Editing an antibody Fv against a putative small protein

The target was a putative small protein, or possibly one domain of it: MDINRNLSKEPESLFYYQPGDLVILKHAELNSPIMLVQEKVTRQFKQGGKICDMFKGMKCIWFDKNNVLQEAIFSTKDLQLYK

The starting antibody Fv, with heavy (H:) and light (L:) chains each numbered sequentially, was: VH: QVQLPESGPRLVKPSETLSLTCSVSGESISNSKFLYTWIRQHPGKGLEWIGNIYYSGSTNYSPSLKTRLTISIDTSKNQFYLRLNSATAADTAVYYCARAFSQKLRRGSTIYIVGVWGQGTTVTVSS VL: DIVMTQSPLSLPVTPGEPASISCRSSQSLRLSPSLNNLDWYLQKPGQSPQLLIYLAFIRVSGVPDRFSGSGSGTYFTLKISRVEAEDVGVYYCMQGAQYPWTFGQGTKVEIK

Structure prediction before any mutation:
């Protein structure tokens, strides 16, 4: 749980997936591909004269039927581990 | 859509150098997550990985071909190349260029997935 | 080098029946608890190979669900629940777990 902490305050989760984790979208009715977590995505911004990090999501990848690498960024709330 | 057409002479005489070009279209080859790769298929046999190259010029070669093999890249032309010296009849094959995805894992291992293949070009080594 | 051994090498099938192809590696292909760098390719007649399943079990998007991959460590299986005419070709397993990358010998699937 704690090994994946964000460097800045996160509104909803203290857990981040790791590079190499396999994940799907939580709601299976969305017909989710099985995705490989590539990296955590953050953006810097200024607040009160200091630089802060804002978590944007987990970048995940998969391959489509044309052997094309696909990628998208998802919030950790929308993901679950695929076992 | 990424395409990887192969080009070069289809006939090579024994002892000469086999030289092929892969012209990447639909994306820039200046991308750290991909390896540009040569794979061949000998008549009546399976697939053999030859080697690959990052856009930085860093290479990995099959040990069985390493002493005769050079893979190079020209990012300004969006091309990568195969040179195999001292060709023999055993080098007769269909040659594919391909693009492999690479991703480092947390513990230092890397996964590799060959996702995009060219159409292949037949090279015959014969007098 | 990791030796990849496929079985069978020739697989004649009747349309609508299941097919199963195994791939054994001389060393473990596991890179993490859930990841095995074992991929499956189909080479249809006259075409270049195409990625079908990656990381042992993940279908490329759009690959029919009659294809399934399973296994871990040193033994892997590709199954086709009901073979169709478009499934003919040569199936290869490949390991990308260590250099040099190596392929199985191929399994030719054909309609009998």
């Amino acid at each position: 749980m704690d090994i994946n902490r964000n460097l800045s305050k996160e509104p909803e989760s203290l857990f981040y997936y790791q590079p190499g984790d396999l994940v799907i979208l939580k709601h299976a009715e969305l017909n989710s591909p099985i995705m490989l977590v590539q990296e955590k995505v953050t953006r810097q911004f200024k607040q009160g004269g200091k630089i802060c990090d804002m978590f944007k999501g987990m970048k995940c990848i998969w391959f489509d039927k044309n052997n094309v690498l696909q990628e998208a960024i998802f919030s950790t709330k929308d993901l679950q581990l695929y076992k | 859509q990424v395409q990887l057409p192969e080009s070069g002479p289809r006939l090579v005489k024994p002892s000469e150098t086999l030289s092929l070009t892969c012209s990447v279209s639909g994306e820039s080859i200046s991308n750290s997550k991909f390896l540009y790769t040569w794979i061949r298929q000998h008549p009546g046999k399976g697939l053999e990985w030859i080697g690959n190259i990052y856009y930085s010029g860093s290479t990995n070669y099959s040990p069985s071909l390493k002493t005769r093999l050079t893979i190079s890249i020209d990012t300004s032309k969006n091309q990568f190349y195969l040179r195999l010296n001292s060709a023999t009849a055993a080098d007769t094959a269909v040659y594919y260029c391909a693009r492999a995805f690479s991703q480092k894992l947390r513990r230092g291992s890397t996964i590799y997935i060959v996702g995009v293949w060219g159409q292949g070009t037949t090279v015959t080594v014969s007098s | 080098d990791i030796v990849m051994t496929q079985s069978p090498l020739s697989l004649p099938v009747t349309p609508g029946e299941p097919a199963s192809i195994s791939c054994r590696s001389s060393q473990s292909l596991r890179l993490s608890p859930s990841l095995n760098n074992l991929d499956w390719y189909l080479q249809k007649p006259g075409q270049s190979p195409q990625l079908l399943i990656y990381l042992a079990f993940i279908r490329v998007s759009g690959v029919p669900d009659r294809f399934s991959g399973s296994g871990s460590g040193t033994y892997f299986t590709l199954k086709i629940s009901r073979v169709e005419a478009e499934d003919v070709g040569v199936y290869y397993c490949m390991q990308g777990a260590q250099y040099p990358w190596t392929f199985g010998q191929g399994t030719k699937v054909e309609i009998k």

Every structure and binding outcome here came from prediction, and nothing was measured.

The first trial made the edit L:A97V in CDR-L3, which was predicted to stabilize the complex. Neither alanine nor valine held a steady contact with the target, so the effect was probably indirect. The pose shifted, bringing H:Q103 against the target's I61 and giving L:S32 a hydrogen bond to the backbone of target G20, while H:I113 left target F63. The edit was carried forward.

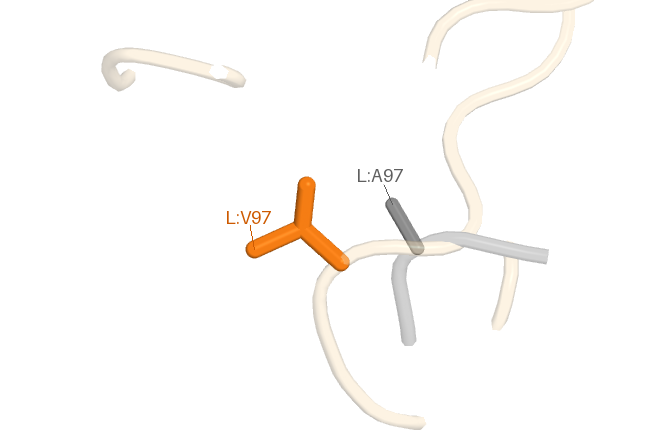
The edit L:A97V, with no target residue near enough to draw; close-ups show old side chains in gray, new ones in orange and target residues in blue. Each close-up shows one of several predicted models, with close polar atoms joined by dashes; the description keeps to bonds found in a majority of the models.

L:S34W and L:L35Y, both in CDR-L1, brought a large predicted loss. L:L35 had rested against the target's G20, L22 and L36, and L:S34 had grazed the same patch. The variant could not be placed reliably. The aromatic rings may have crowded a surface suited to leucine.

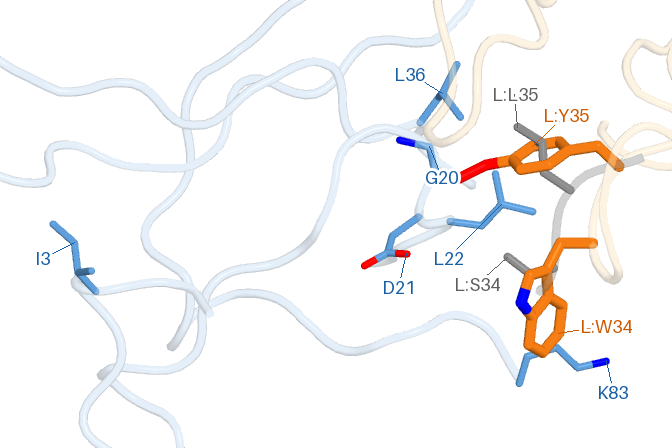
L:S34W and L:L35Y beside target G20, D21, L22 and L36.

The next trial combined H:R106P, L:L35H, L:Y54F and L:I58F, and it underperformed badly in silico. The original residues had supplied a hydrogen bond from H:R106 to the target's Q18, and packing around target L22, F63 and I34. No trustworthy binding position emerged, so the loss could not be traced to any one edit.

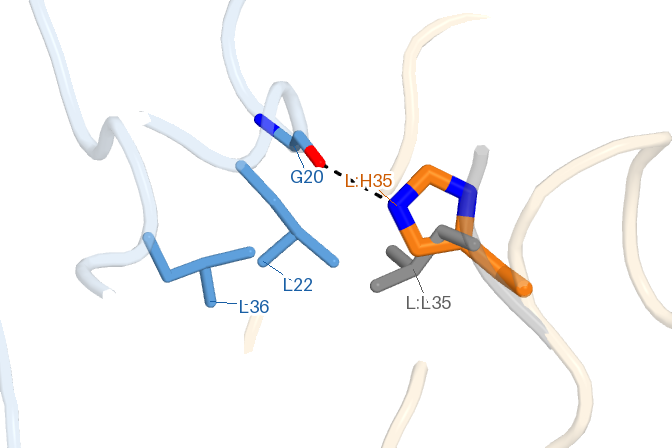
L:L35H with target G20, L22 and L36.

H:Q103I and L:Y54N were predicted to destabilize the complex severely. In CDR-H3, H:Q103 had lain against the target's Q38 and I61, while the framework residue L:Y54 covered target F63. The new arrangement was uncertain. Asparagine offers no ring to meet a phenylalanine, and isoleucine is shorter and stiffer than glutamine, so either might have mattered.

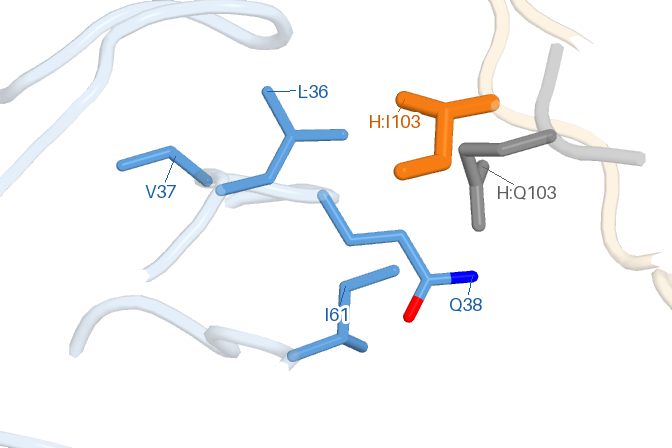
H:Q103I near target L36, V37, Q38 and I61.

Together, H:L105Y, L:S34T, L:V60I and L:S61E gave a predicted loss. The tyrosine added contact with the target's P19, while threonine and isoleucine only brushed the surface. In CDR-L2, glutamate lost the serine's hydrogen bonds to target K65 and N67 and sat against target D64, possibly an awkward meeting of like charges. The pose moved, and L:L35 left target L36.

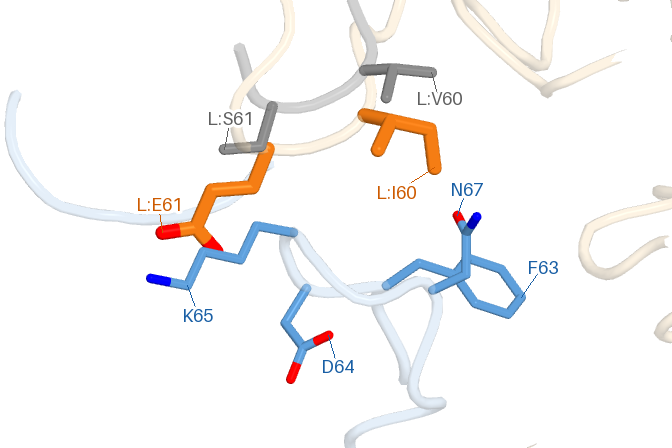
L:V60I and L:S61E beside target F63, D64, K65 and N67.

A large predicted loss followed H:I111L, L:P33G, L:I58T and L:S61G. The leucine settled against the target's L36, and threonine kept contact with target I34. L:G61 traded the serine's bonds to target K65 and N67 for main-chain bonds to F63 and D64. The contacts did not explain so steep a drop, though the glycines may have loosened their loops.

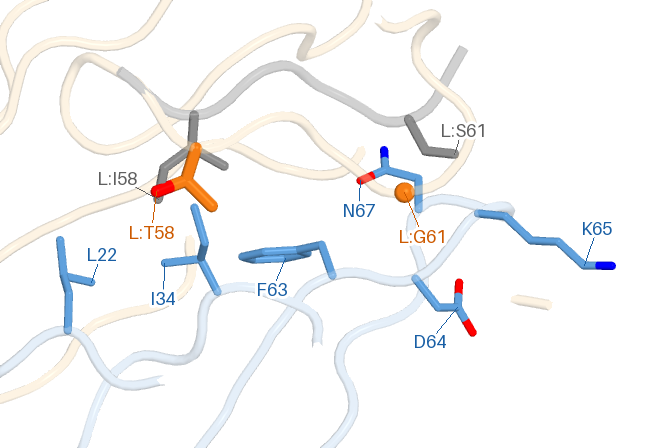
L:I58T and L:S61G with target I34, F63, D64 and K65.

With H:K33Y, H:Q103K, L:S32Y and L:P33E, the design fell far behind in silico. H:K33 in CDR-H1 had touched the target's L69, H:Q103 had met target Q38 and I61, and L:S32 had bonded to target G20. There was no dependable pose to inspect. A charge beside the hydrophobic target I61 was one possible cause among several.

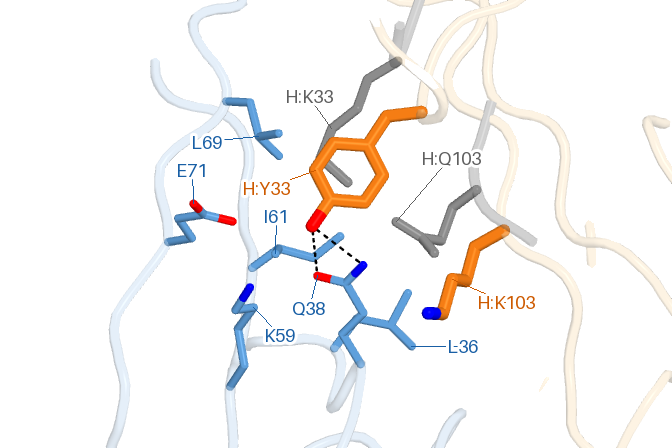
H:K33Y and H:Q103K near target Q38, I61, L69 and E71.

L:I58M and L:S61R, both in CDR-L2, were predicted to destabilize the complex greatly. Methionine reached beyond the target's I34 to L22 and M35, and arginine spread over target P33, W62 and D64. However, the pose shifted, H:Q103 left target I61, and L:S32 lost its bond to target G20. The longer side chains may have won their contacts at the expense of the overall fit.

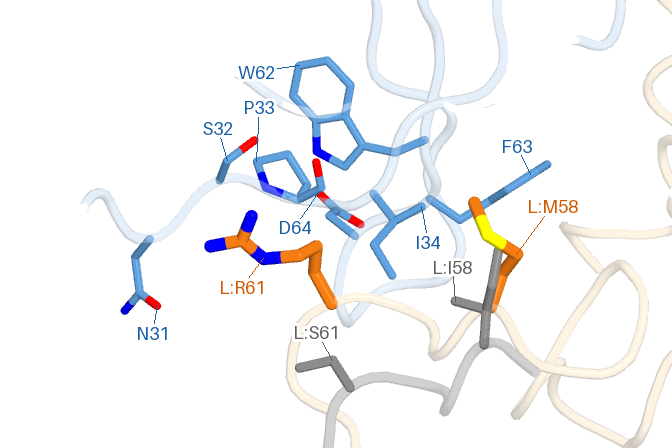
L:I58M and L:S61R with target P33, I34, W62, F63 and D64.

H:Q103M and H:Y112R, both in CDR-H3, produced a predicted gain. Where glutamine had met the target's Q38 and I61, methionine lay along P19, L36, V37 and Q38. Its flexible, nonpolar chain plausibly suited that largely hydrophobic stretch. Position H:112 had no steady contact before or after, but its contribution could not be separated. In the shifted pose, H:I113 returned to target F63 and H:V116 reached target V68. Both edits were kept.

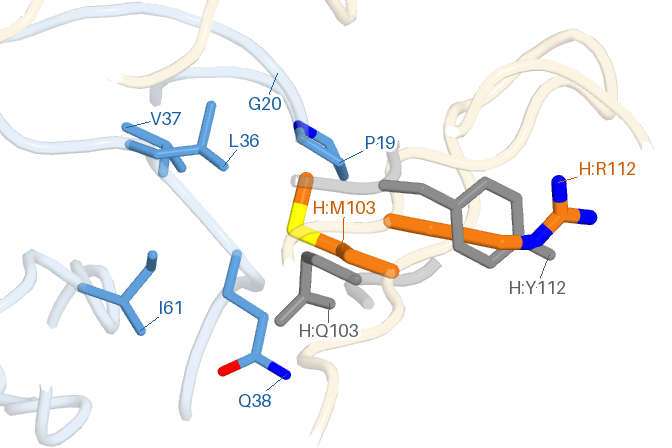
H:Q103M and H:Y112R, with target P19, L36, V37, Q38 and I61.

The combination of H:V116P, L:L55Q, L:F57G and L:S61T heavily underperformed the best design so far in silico. The first three edits replaced side chains that had covered the target's V68, L36, L22 and Y82, and L:S61 had bonded to the backbone of target F63. The variant's placement was unresolved. Giving up so much hydrophobic contact at once was a likely cause.

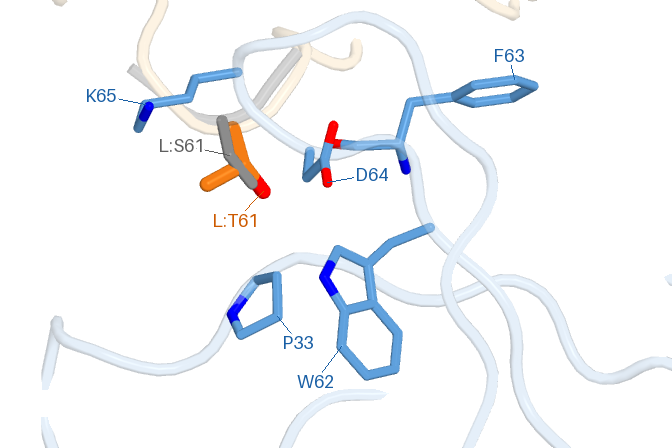
L:S61T, laid onto the earlier design's pose, near target W62, F63, D64 and K65.

H:S30T and L:N36S left predicted stability essentially unchanged. Neither position, in CDR-H1 and CDR-L1 respectively, engaged the target steadily before or after, which fitted the neutral result. The pair was not adopted.

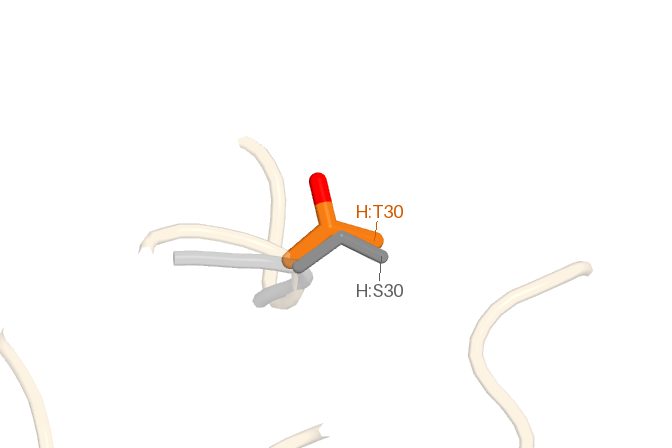
H:S30T, with no target residue close enough to be drawn.

H:G115A, L:Y54H, L:F57W and L:S61E were predicted to destabilize the complex. Alanine made firmer contact with the target's F63 and N67, and tryptophan added target I34 to the phenylalanine's partners. Histidine still touched target F63 but lost the tyrosine's hydrogen bond to its backbone. Glutamate bonded to target W62, yet gave up the serine's side-chain bond and again lay against the acidic target D64. These polar changes may have outweighed the added packing.

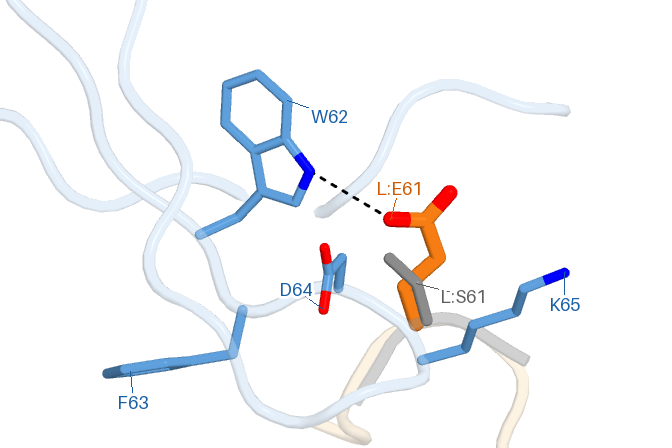
L:S61E beside target W62, F63, D64 and K65.

A variant carrying H:S30T, H:K33S, L:L31V and L:S34R outperformed the best design so far in silico. H:K33 had touched the target's L69 and formed a salt bridge with target E71, whereas serine hydrogen-bonded to target Q38. L:S34 had only skimmed target L22, but arginine was long enough to bond to the backbone of target Y82. H:T30 and L:V31, like their predecessors, made no steady contact. Elsewhere, H:R106 gained a main-chain bond to target P19 and H:V2 met target V68. The new hydrogen bonds may have helped, though no edit was isolated, and all four were carried forward.

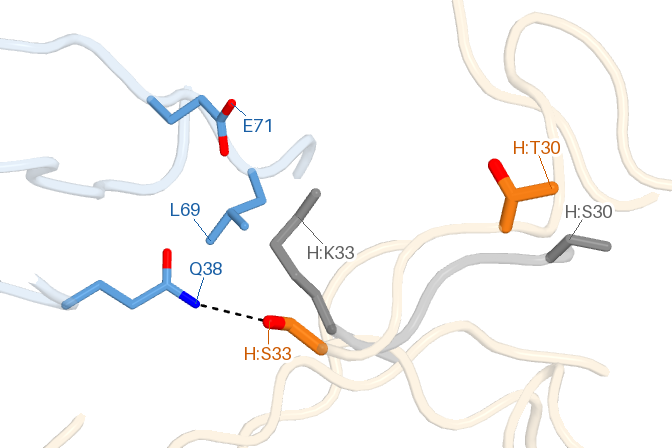
H:K33S and H:S30T, with target Q38, L69 and E71.

H:R99T, H:R106A, L:R34W and L:F57Y made little predicted difference. Threonine lost a faint touch on the target's V68 and L69. Alanine gave up target Q18 but kept the bond to target P19, which needed only the main chain. Tryptophan exchanged the bond to target Y82 for one to G20 and lay against target D21 and L22, while tyrosine kept L22 but lost Y82. Gains and losses may have cancelled, and the edits were dropped. Evidently tryptophan could fit at L:34, at least with leucine beside it.

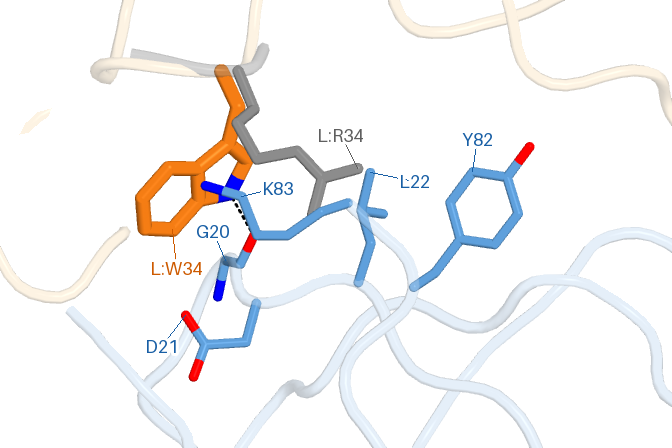
L:R34W among target G20, D21, L22, Y82 and K83.

On its own, L:S61P caused a large predicted loss. Serine had hydrogen-bonded to the backbone of the target's F63 through both its main chain and its side chain. Proline touched target F63, D64 and K65 but made neither bond, as might be expected of a residue lacking both an amide hydrogen and a hydroxyl. CDR-H3 also lost its hold on target P19, suggesting that this small anchor helped position the whole Fv.

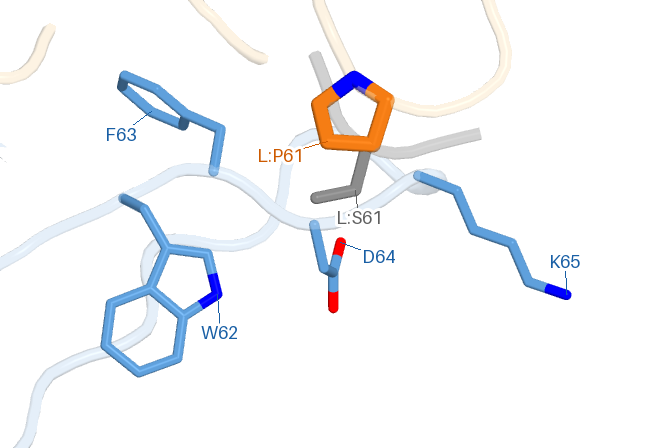
L:S61P beside target W62, F63, D64 and K65.

The best design overall carried H:S30T, H:K33S, H:Q103M, H:Y112R, L:L31V, L:S34R and L:A97V. It far outperformed the start in silico, with a confidently modelled interface, and its sequence was: VH: QVQLPESGPRLVKPSETLSLTCSVSGESITNSSFLYTWIRQHPGKGLEWIGNIYYSGSTNYSPSLKTRLTISIDTSKNQFYLRLNSATAADTAVYYCARAFSMKLRRGSTIRIVGVWGQGTTVTVSS VL: DIVMTQSPLSLPVTPGEPASISCRSSQSLRVSPRLNNLDWYLQKPGQSPQLLIYLAFIRVSGVPDRFSGSGSGTYFTLKISRVEAEDVGVYYCMQGVQYPWTFGQGTKVEIK

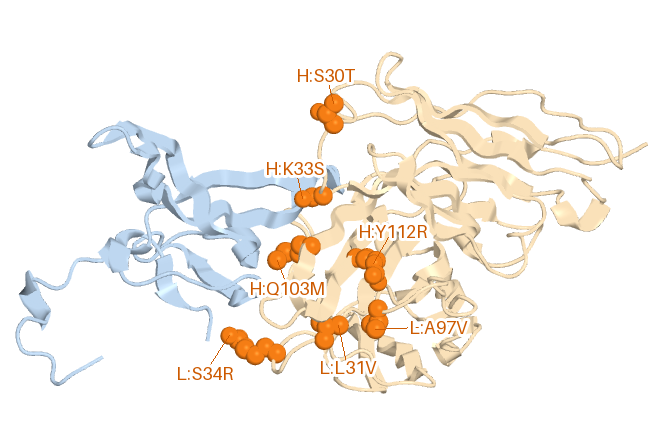
The whole final complex, with the target in pale blue, the binder in pale orange and side chains that differ from the start as orange spheres.

For this target, the predictions favored hydrophobic cover secured by backbone hydrogen bonds. Target F63 was surrounded by H:I113, L:L51, L:Y54 and L:V60. Aromatic H:F34 and H:F101 covered target L69, with the latter also reaching I61, and valines at H:2 and H:116 met target V68. Around target L22, I34 and L36, the preferred set was leucine at L:35 and L:55, a ring at L:57, isoleucine at L:58 and flexible methionine at H:103.

Among polar contacts, the best-supported choice was serine at L:61, bonded to the backbone of target F63. The favored design also had a small polar residue at H:33 for target Q38, a main-chain bond from H:106 to target P19, and arginine at L:34 reaching the backbone of target Y82, though a variant with tryptophan there did about as well. The predictions argued most clearly against proline at L:61. More tentatively, because the edits came in groups, they disfavored other replacements there, rings at L:35, loss of tyrosine at L:54, and isoleucine or lysine at H:103.